The binder covered the N-terminal strand of its target, an amidohydrolase family protein from Pseudomonadota, along with the side of an adjoining helix and several loops. This surface mixed nonpolar patches with positively charged arginines. All structures and binding effects described here were computed, not measured.

Target sequence: GIRGIRFNLTRPGGAGAELIKPLAERVAGLGWHVQIHMTAEGILENLPKISGLPTDLVIDHMGRIPGDMGTAHAAYAAILGLIDAGNTWVKLSGVYHESTVGPPSYSDRAAVGAAFAQAAPERMLWGSDWPHPTASRGEVPMPDDAAMMDLFASWVPRQRDRKRILVDNPAALYGF

Starting minibinder, 68 residues: SNAEYLIEIGATDHGLRVRLFDEYGNEVSLRGKALRLFIYDLLGIDEDDVYYYYDEYGALYIEPKPSN

The two are predicted to dock like this:
Amino acid sequence: GIRGIRFNLTRPGGAGAELIKPLAERVAGLGWHVQIHMTAEGILENLPKISGLPTDLVIDHMGRIPGDMGTAHAAYAAILGLIDAGNTWVKLSGVYHESTVGPPSYSDRAAVGAAFAQAAPERMLWGSDWPHPTASRGEVPMPDDAAMMDLFASWVPRQRDRKRILVDNPAALYGF
Amino acid sequence: SNAEYLIEIGATDHGLRVRLFDEYGNEVSLRGKALRLFIYDLLGIDEDDVYYYYDEYGALYIEPKPSN
Repeated sequence: GIRGIRFNLTRPGGAGAELIKPLAERVAGLGWHVQIHMTAEGILENLPKISGLPTDLVIDHMGRIPGDMGTAHAAYAAILGLIDAGNTWVKLSGVYHESTVGPPSYSDRAAVGAAFAQAAPERMLWGSDWPHPTASRGEVPMPDDAAMMDLFASWVPRQRDRKRILVDNPAALYGF
Repeated sequence: SNAEYLIEIGATDHGLRVRLFDEYGNEVSLRGKALRLFIYDLLGIDEDDVYYYYDEYGALYIEPKPSN
């Protein structure tokens, strides 16, 4: 069955964000979660529309925080505030988004991932960018999963935290 | 036991694009009246107020009819 709604809202001006709260309210009784893909600026601009949802909320791609700003970007603190409210999870994925350093390390974006994992390991999810709409249509190459797992291990050096992020957290969110 | 799906909603220049993904990340076609009416009900859309079409992958595009 259907488990959630992903809002893919990266267009300038944040068109479509007004749908989030009404749909979250409609599907909360179904046990669905809401996932958002927005730019970091989009998250800040639309913060009232994604705060206080009656569903779990998943922030895709670490909020697309630009690697050249990292944790100094206001969206980092805003996302931590959403986590503190108790319904929000962050997907450690999309390391290539807004990376100035680029492959193979993506070290600017990786530092954001490591910071989220340090701050709130109990609210992190690991993802290979699923669902990956651009790659599923063959528009960009799928990232190498083995290389991404090596990066993940470098971000999250404690085995206990890696187990939490790979197993316990998705089990809590998806109910398995 | 049951397959898990995710509905994706994006904004376009003229309305909404709705896609469906299975648990493996594969895009699943939304062709079919029953699925389309389910999507309209979810979104609170009256089918008489919109145009629709599908792309080659079966993504559903929904656009408001112009007011006269």

The binder's first strand lay alongside the target's, joined to it by backbone hydrogen bonds from binder Tyr5, Ile7 and Ile9. A binder helix covered target Ile2, Leu23, Arg26 and Trp32. Every change was made in the binder, and each design was derived from and compared with the best design so far.

## Design 1

Ala3 to Ser, Glu23 to Lys and Gly25 to Ser were made together. Ala3 had shared a backbone hydrogen bond with target Gly1, Glu23 had grazed target Trp130, and Gly25 had made no lasting contact. With these changes, the target was predicted to be held about equally tightly, and they were not kept. Ser3 preserved the bond and the light touch on Trp130 passed to Ser25, leaving the interface much as before.

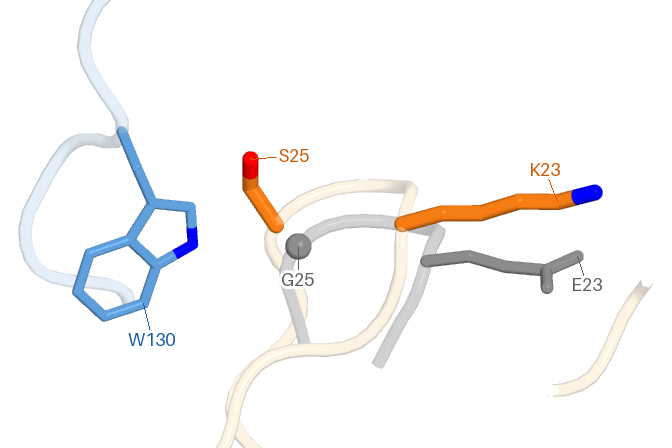
Gly25 to Ser and Glu23 to Lys near target Trp130, with old side chains gray, new ones orange and target residues blue. The close-ups each come from a single predicted structure, whose polar contacts are dashed; the text follows the consensus of the predictions, so the two can differ.

## Design 2

This design combined Arg19 to Thr, Asp41 to Gln and Leu42 to Asp. Arg19 had brushed target Asn8, the backbones of Asp41 and Leu42 had hydrogen-bonded to target Arg26, and Leu42 had rested against target Trp32. The computed effect was strongly unfavorable. The binder could no longer be placed reliably. A charged Asp42 in a nonpolar patch was a plausible cause, although that change was not tested alone.

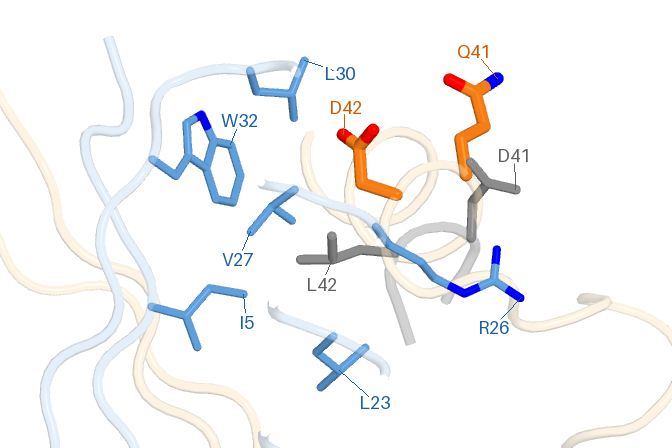
Leu42 to Asp and Asp41 to Gln, with target Leu23, Arg26 and Trp32.

## Design 3

Leu42 to Phe altered the same neighbor of target Trp32. In the prediction, it seemed to hurt binding. The ring reached target Ile5, Leu23, Val27 and Trp32, and the backbone bond to Arg26 survived. These wider contacts did not explain the loss, though the ring may have crowded the site.

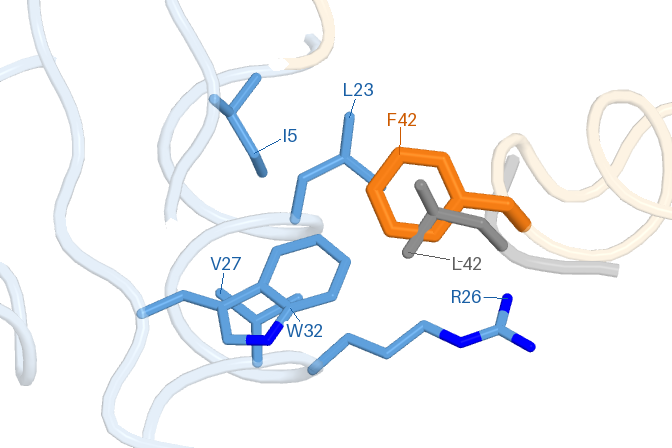
Leu42 to Phe among target Ile5, Leu23, Val27 and Trp32.

## Design 4

Leu6 to Phe replaced a strand residue that had lain across target Gly4, Ile5, Arg6 and Trp130. The resulting binder was predicted to bind worse. Phe6 kept only Gly4 and Trp130, suggesting a poorer fit for the flat ring. Binder Phe38 gained contact with target Trp32, but binder Arg17 came near the like charge of target Arg137.

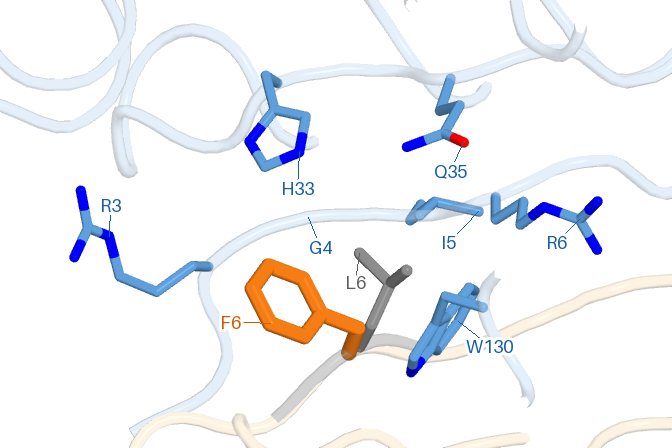
Leu6 to Phe, with target Gly4, Ile5, Arg6 and Trp130.

## Design 5

Tyr57 to Asp changed a loop residue that had no stable contact with the target. With Asp in place, the modelled grip was about as tight as before, and the change was set aside. Asp57 also stayed clear of the target, which probably explained the indifference.

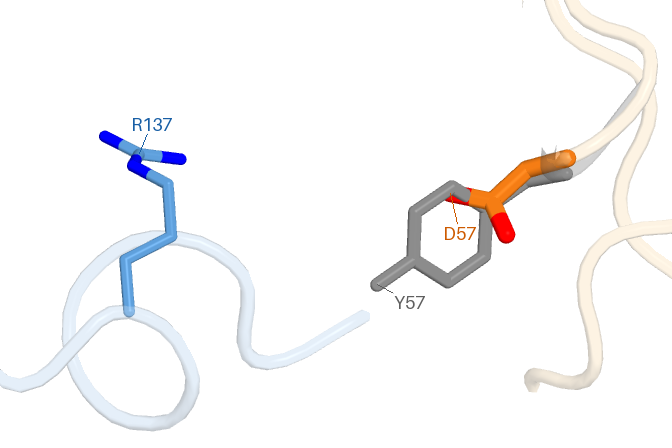
Tyr57 to Asp, shown with target Arg137.

## Design 6

Leu16 to Val shortened a second-strand residue that had leaned on target Leu19. The change was unfavorable for predicted binding. Val16 only skimmed Leu19, so the shorter side chain probably gave up useful nonpolar contact.

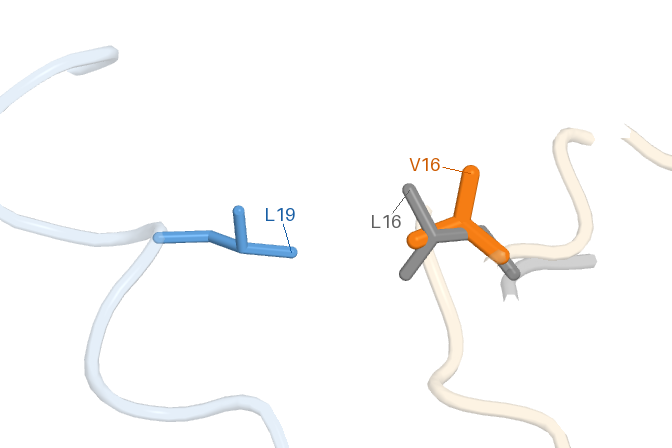
Leu16 to Val beside target Leu19.

## Design 7

Ala11 to Val enlarged a first-strand residue that had sat against target Ala15. It appeared to help binding in the computation, and this became the best design so far. Val11 lightly touched target Asn8, Leu9, Arg11, Ala15 and Gly16. Binder Arg19 and Phe38 gained contacts with target Arg137 and Trp32, respectively, while binder Leu16 eased off target Leu19. Valine suits strands, and it may have steadied this one while reaching more of the target loop.

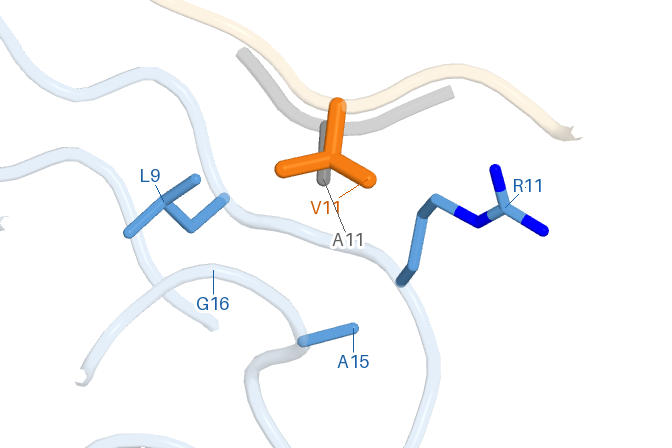
Ala11 to Val, with target Leu9, Arg11, Ala15 and Gly16.

## Design 8

Gly44 to Glu added an acid just beyond the binder helix, where glycine had grazed target Arg26. The binder was expected to bind much as before, and the change was not retained. Glu44 lay against Arg26 and formed a salt bridge, while binder Arg19 lost its packing against target Arg137. The two effects may have cancelled, or the bridge may have been worth little in water.

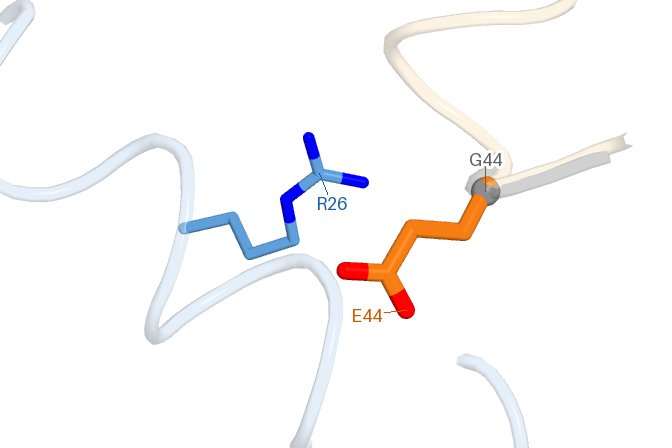
Gly44 to Glu beside target Arg26.

## Design 9

Glu27 to Gln removed the charge from a loop residue that had formed a salt bridge with target Arg137. Were it adopted, the predicted hold would be about the same, so Glu27 stayed. Gln27 made no lasting contact, and Arg137 also lost its bridge to binder Asp55 and its packing with binder Arg19. This cluster apparently contributed little overall.

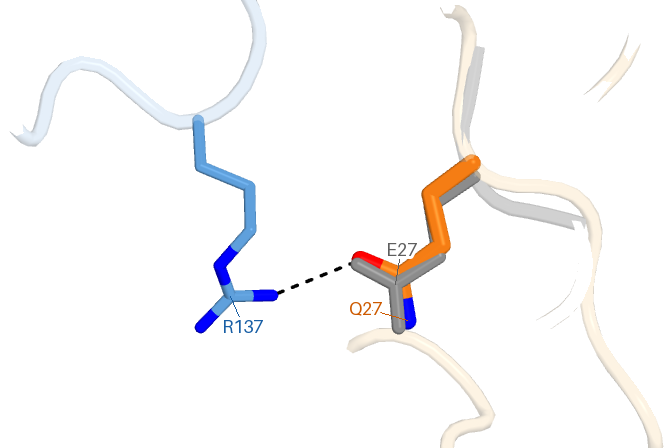
Glu27 to Gln, with target Arg137.

## Design 10

Val11 to Ala was combined with Glu23 to Asp and Arg31 to Lys. Val11 had lightly touched the loop around target Ala15, whereas the other two, both in loops, had no persistent contact. The combination was highly unfavorable in the prediction. No dependable binding arrangement emerged. The starting design had tolerated Ala11 and the other changes were conservative, so the size of the loss went unexplained.

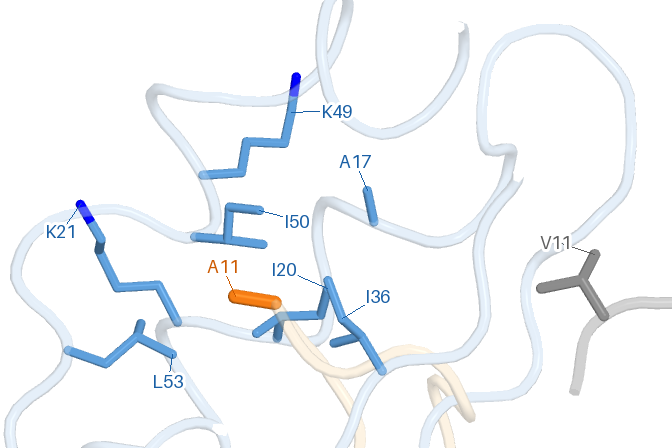
Val11 to Ala, with the variant laid onto the earlier design's pose and target residues including Ala17, Ile20 and Lys21.

## Design 11

Gly10 to Ser added a small side chain to the first strand, where glycine had brushed target Asn8. It seemed neutral for modelled binding and was not carried forward. Ser10 touched Asn8 just as lightly, apparently adding nothing useful, and binder Arg19 loosened from target Arg137.

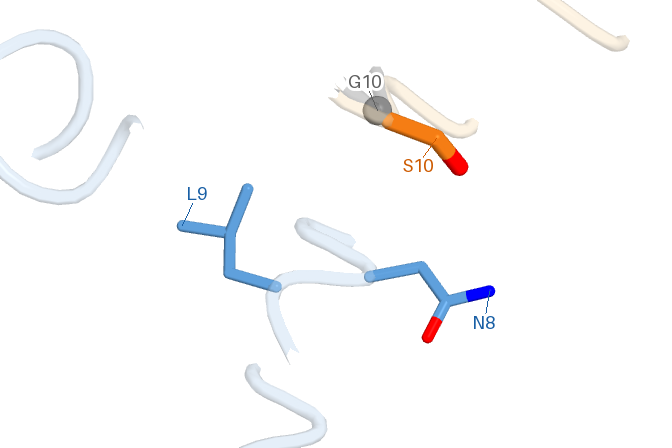
Gly10 to Ser near target Asn8 and Leu9.

## Design 12

Asp13 to Gly, Glu23 to Ala and Phe38 to Tyr came together. Asp13, in a loop, had formed a salt bridge with target Arg11, Glu23 had lacked a regular partner, and Phe38, on the helix, had covered target Ile2 and Trp32. The changes made the binder bind far worse in the model. It shifted on the target, the bridge vanished, Tyr38 merely grazed Trp32, and binder Leu42 left target Leu23. The lost charge pair or a hydroxyl in the nonpolar patch could each have contributed.

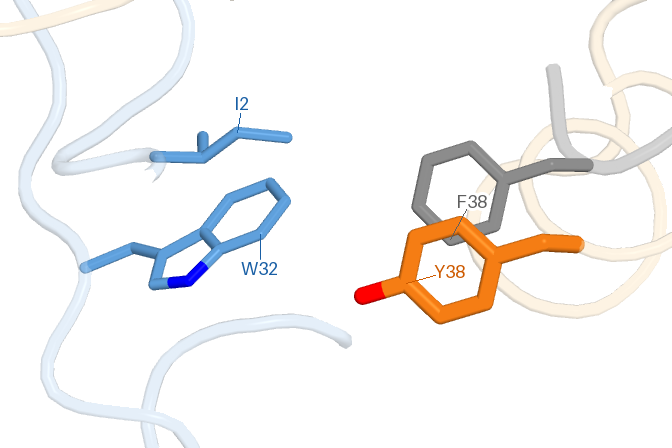
Phe38 to Tyr, with target Ile2 and Trp32.

## Design 13

Leu6 to Ser put a small polar residue where leucine, in the best design so far, had rested on target Gly4. With serine there, the target was predicted to be held more weakly. Ser6 made only glancing contacts with target Ile2, Gly4 and Pro131. Taken with Phe6, this suggested a site suited to a medium-sized aliphatic side chain.

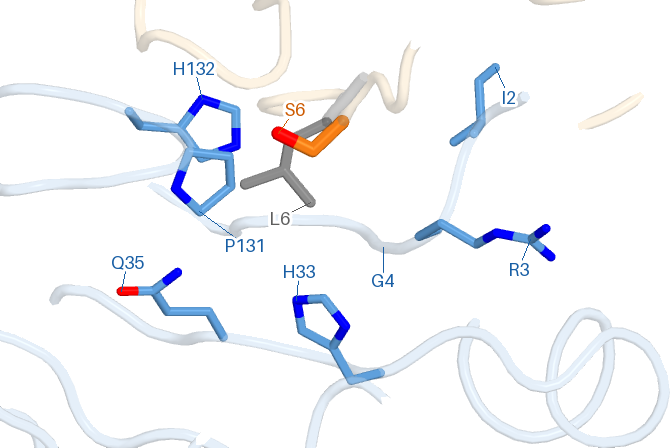
Leu6 to Ser, with target Ile2, Gly4 and Pro131.

## Design 14

Gly10 to Ser, Glu27 to Gln and Gly44 to Glu were now combined. The glycines had skimmed target Asn8 and Arg26, and Glu27 had paired with target Arg137. The set had essentially no computed effect and was dropped. Ser10 still brushed Asn8 and Glu44 bridged to Arg26, while binder residues 19, 27 and 55 lost their interactions with Arg137. Changes that were neutral singly remained so together.

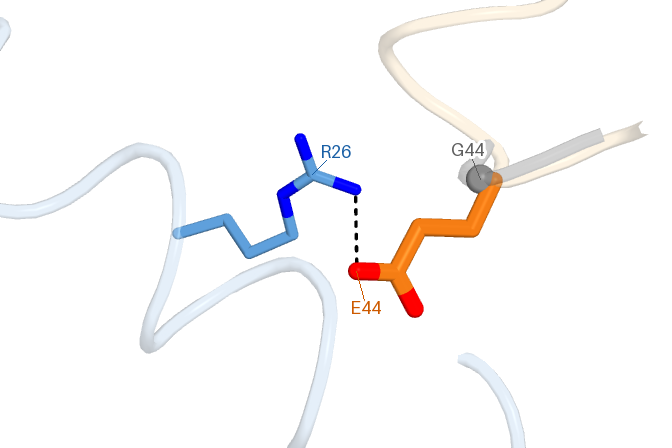
Gly44 to Glu in the combined design, with target Arg26.

## Design 15

Glu8 to Asn altered a first-strand residue that had lain against target Arg6 and Asn8, forming a salt bridge with the arginine. The prediction suggested that it hurt binding. The new asparagine only just reached either residue, so glutamate's length, its charge or both probably mattered.

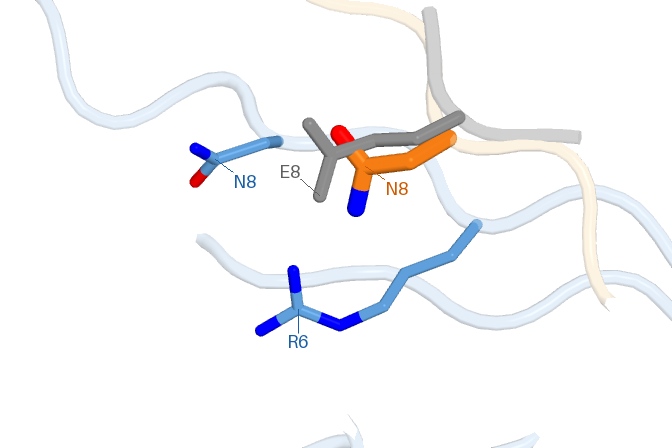
Glu8 to Asn opposite target Arg6 and Asn8.

## Design 16

Glu4 to Ser, Gly32 to Glu and Gly44 to Glu all fell in loops. Glu4 had lain along target Arg3 in a salt bridge, Gly32 had made no lasting contact, and Gly44 had grazed target Arg26. Together they were predicted to make the binder bind better, and all three joined Val11 in the best design so far.

Ser4 settled against target Trp130, Glu44 bridged to Arg26, and Glu32 stayed off the interface. Binder Arg19 again lost its packing against target Arg137. Since Glu44 alone had been neutral, the gain probably needed at least one of the other changes, but neither was isolated.

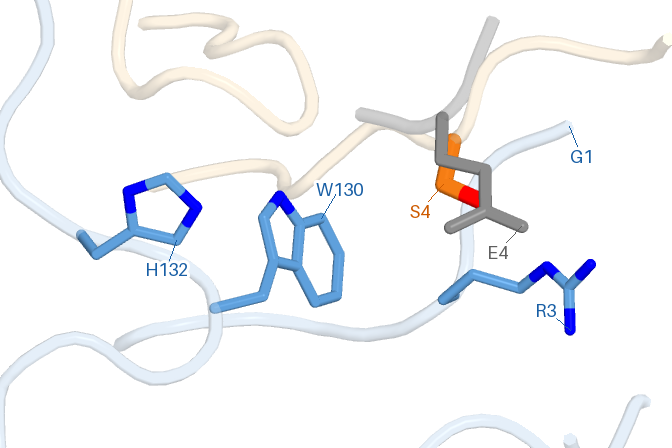
Glu4 to Ser, with target Arg3 and Trp130.

## Design 17

Leu6 to Tyr, Ile7 to Leu and Val11 to His all lay in the first strand. Leu6 had contacted target Gly4, Ile5, Arg6, Trp130 and Pro131, Ile7 had met target Ile2 and Trp32, and the Val11 backbone had hydrogen-bonded to target Arg11. Had they been adopted, the predicted hold would have been far weaker. Tyr6 kept only Gly4 and Trp130, Leu7 preserved its contacts, and His11 traded the hydrogen bond for contact with target Ala15 and Gly16. Binder Ser4 lost Trp130. The ring at position 6 echoed Phe6, but the loss could not be assigned to one change.

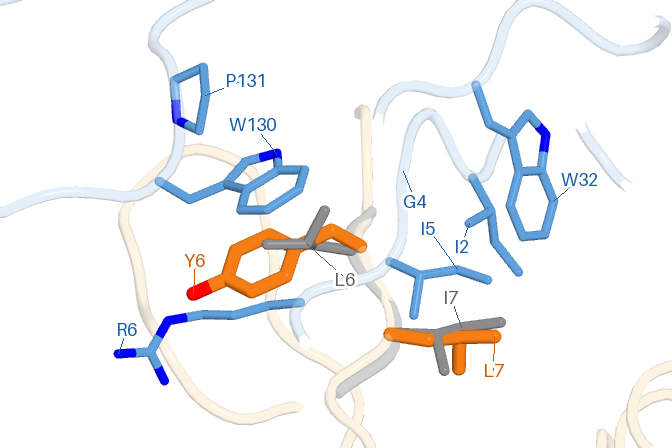
Leu6 to Tyr and Ile7 to Leu, with target Ile2, Gly4, Trp32 and Trp130.

## Design 18

This design carried Tyr5 to His, Glu8 to Lys and Leu16 to Trp. Tyr5 had touched target Gly1 and Ile2 and made backbone bonds with Gly1 and Arg3. Glu8 had bridged to target Arg6, and Leu16 had brushed target Leu19. The modelled effect was strongly unfavorable. The binder's position became too uncertain to assign contacts. Repulsion between Lys8 and Arg6 was a reasonable suspect, although the other changes may have contributed.

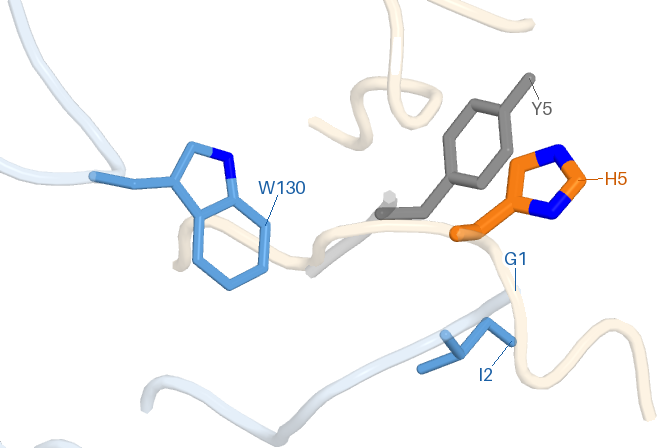
Tyr5 to His, with the variant laid onto the earlier design's pose near target Gly1, Ile2 and Trp130.

## The resulting binder

Design 16 was the best overall. It carried Glu4 to Ser, Ala11 to Val, Gly32 to Glu and Gly44 to Glu, and was predicted to bind far better than the starting design, with a confidently modelled interface.

Final sequence: SNASYLIEIGVTDHGLRVRLFDEYGNEVSLREKALRLFIYDLLEIDEDDVYYYYDEYGALYIEPKPSN

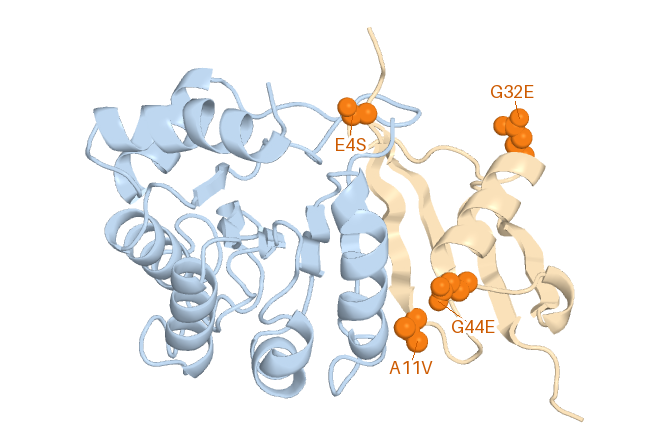
The final complex, with the target pale blue, the binder pale orange and side chains that differ from the start as orange spheres.

The predictions favored a binder strand whose Tyr5, Ile7 and Ile9 paired with the target's backbone and covered its nonpolar side chains. Along that strand, they preferred leucine at position 6 to an aromatic ring or serine, glutamate at 8 opposite target Arg6, and valine over alanine at 11. Leucine outperformed valine at 16, at least in the starting design. On the helix, Phe38, Leu42 and Leu43 covered the patch formed by target Ile2, Leu23 and Trp32, with leucine preferred to phenylalanine at 42.

Ser4, Glu32 and Glu44 were favored as a set, whereas simply adding a salt bridge to target Arg26 or removing those to Arg137 mattered little. The predictions argued against bulky rings at binder positions 6 and 42 and, on the weaker evidence of combined changes, against added polarity at 38 or 42, a positive charge at 8 and the loss of Asp13.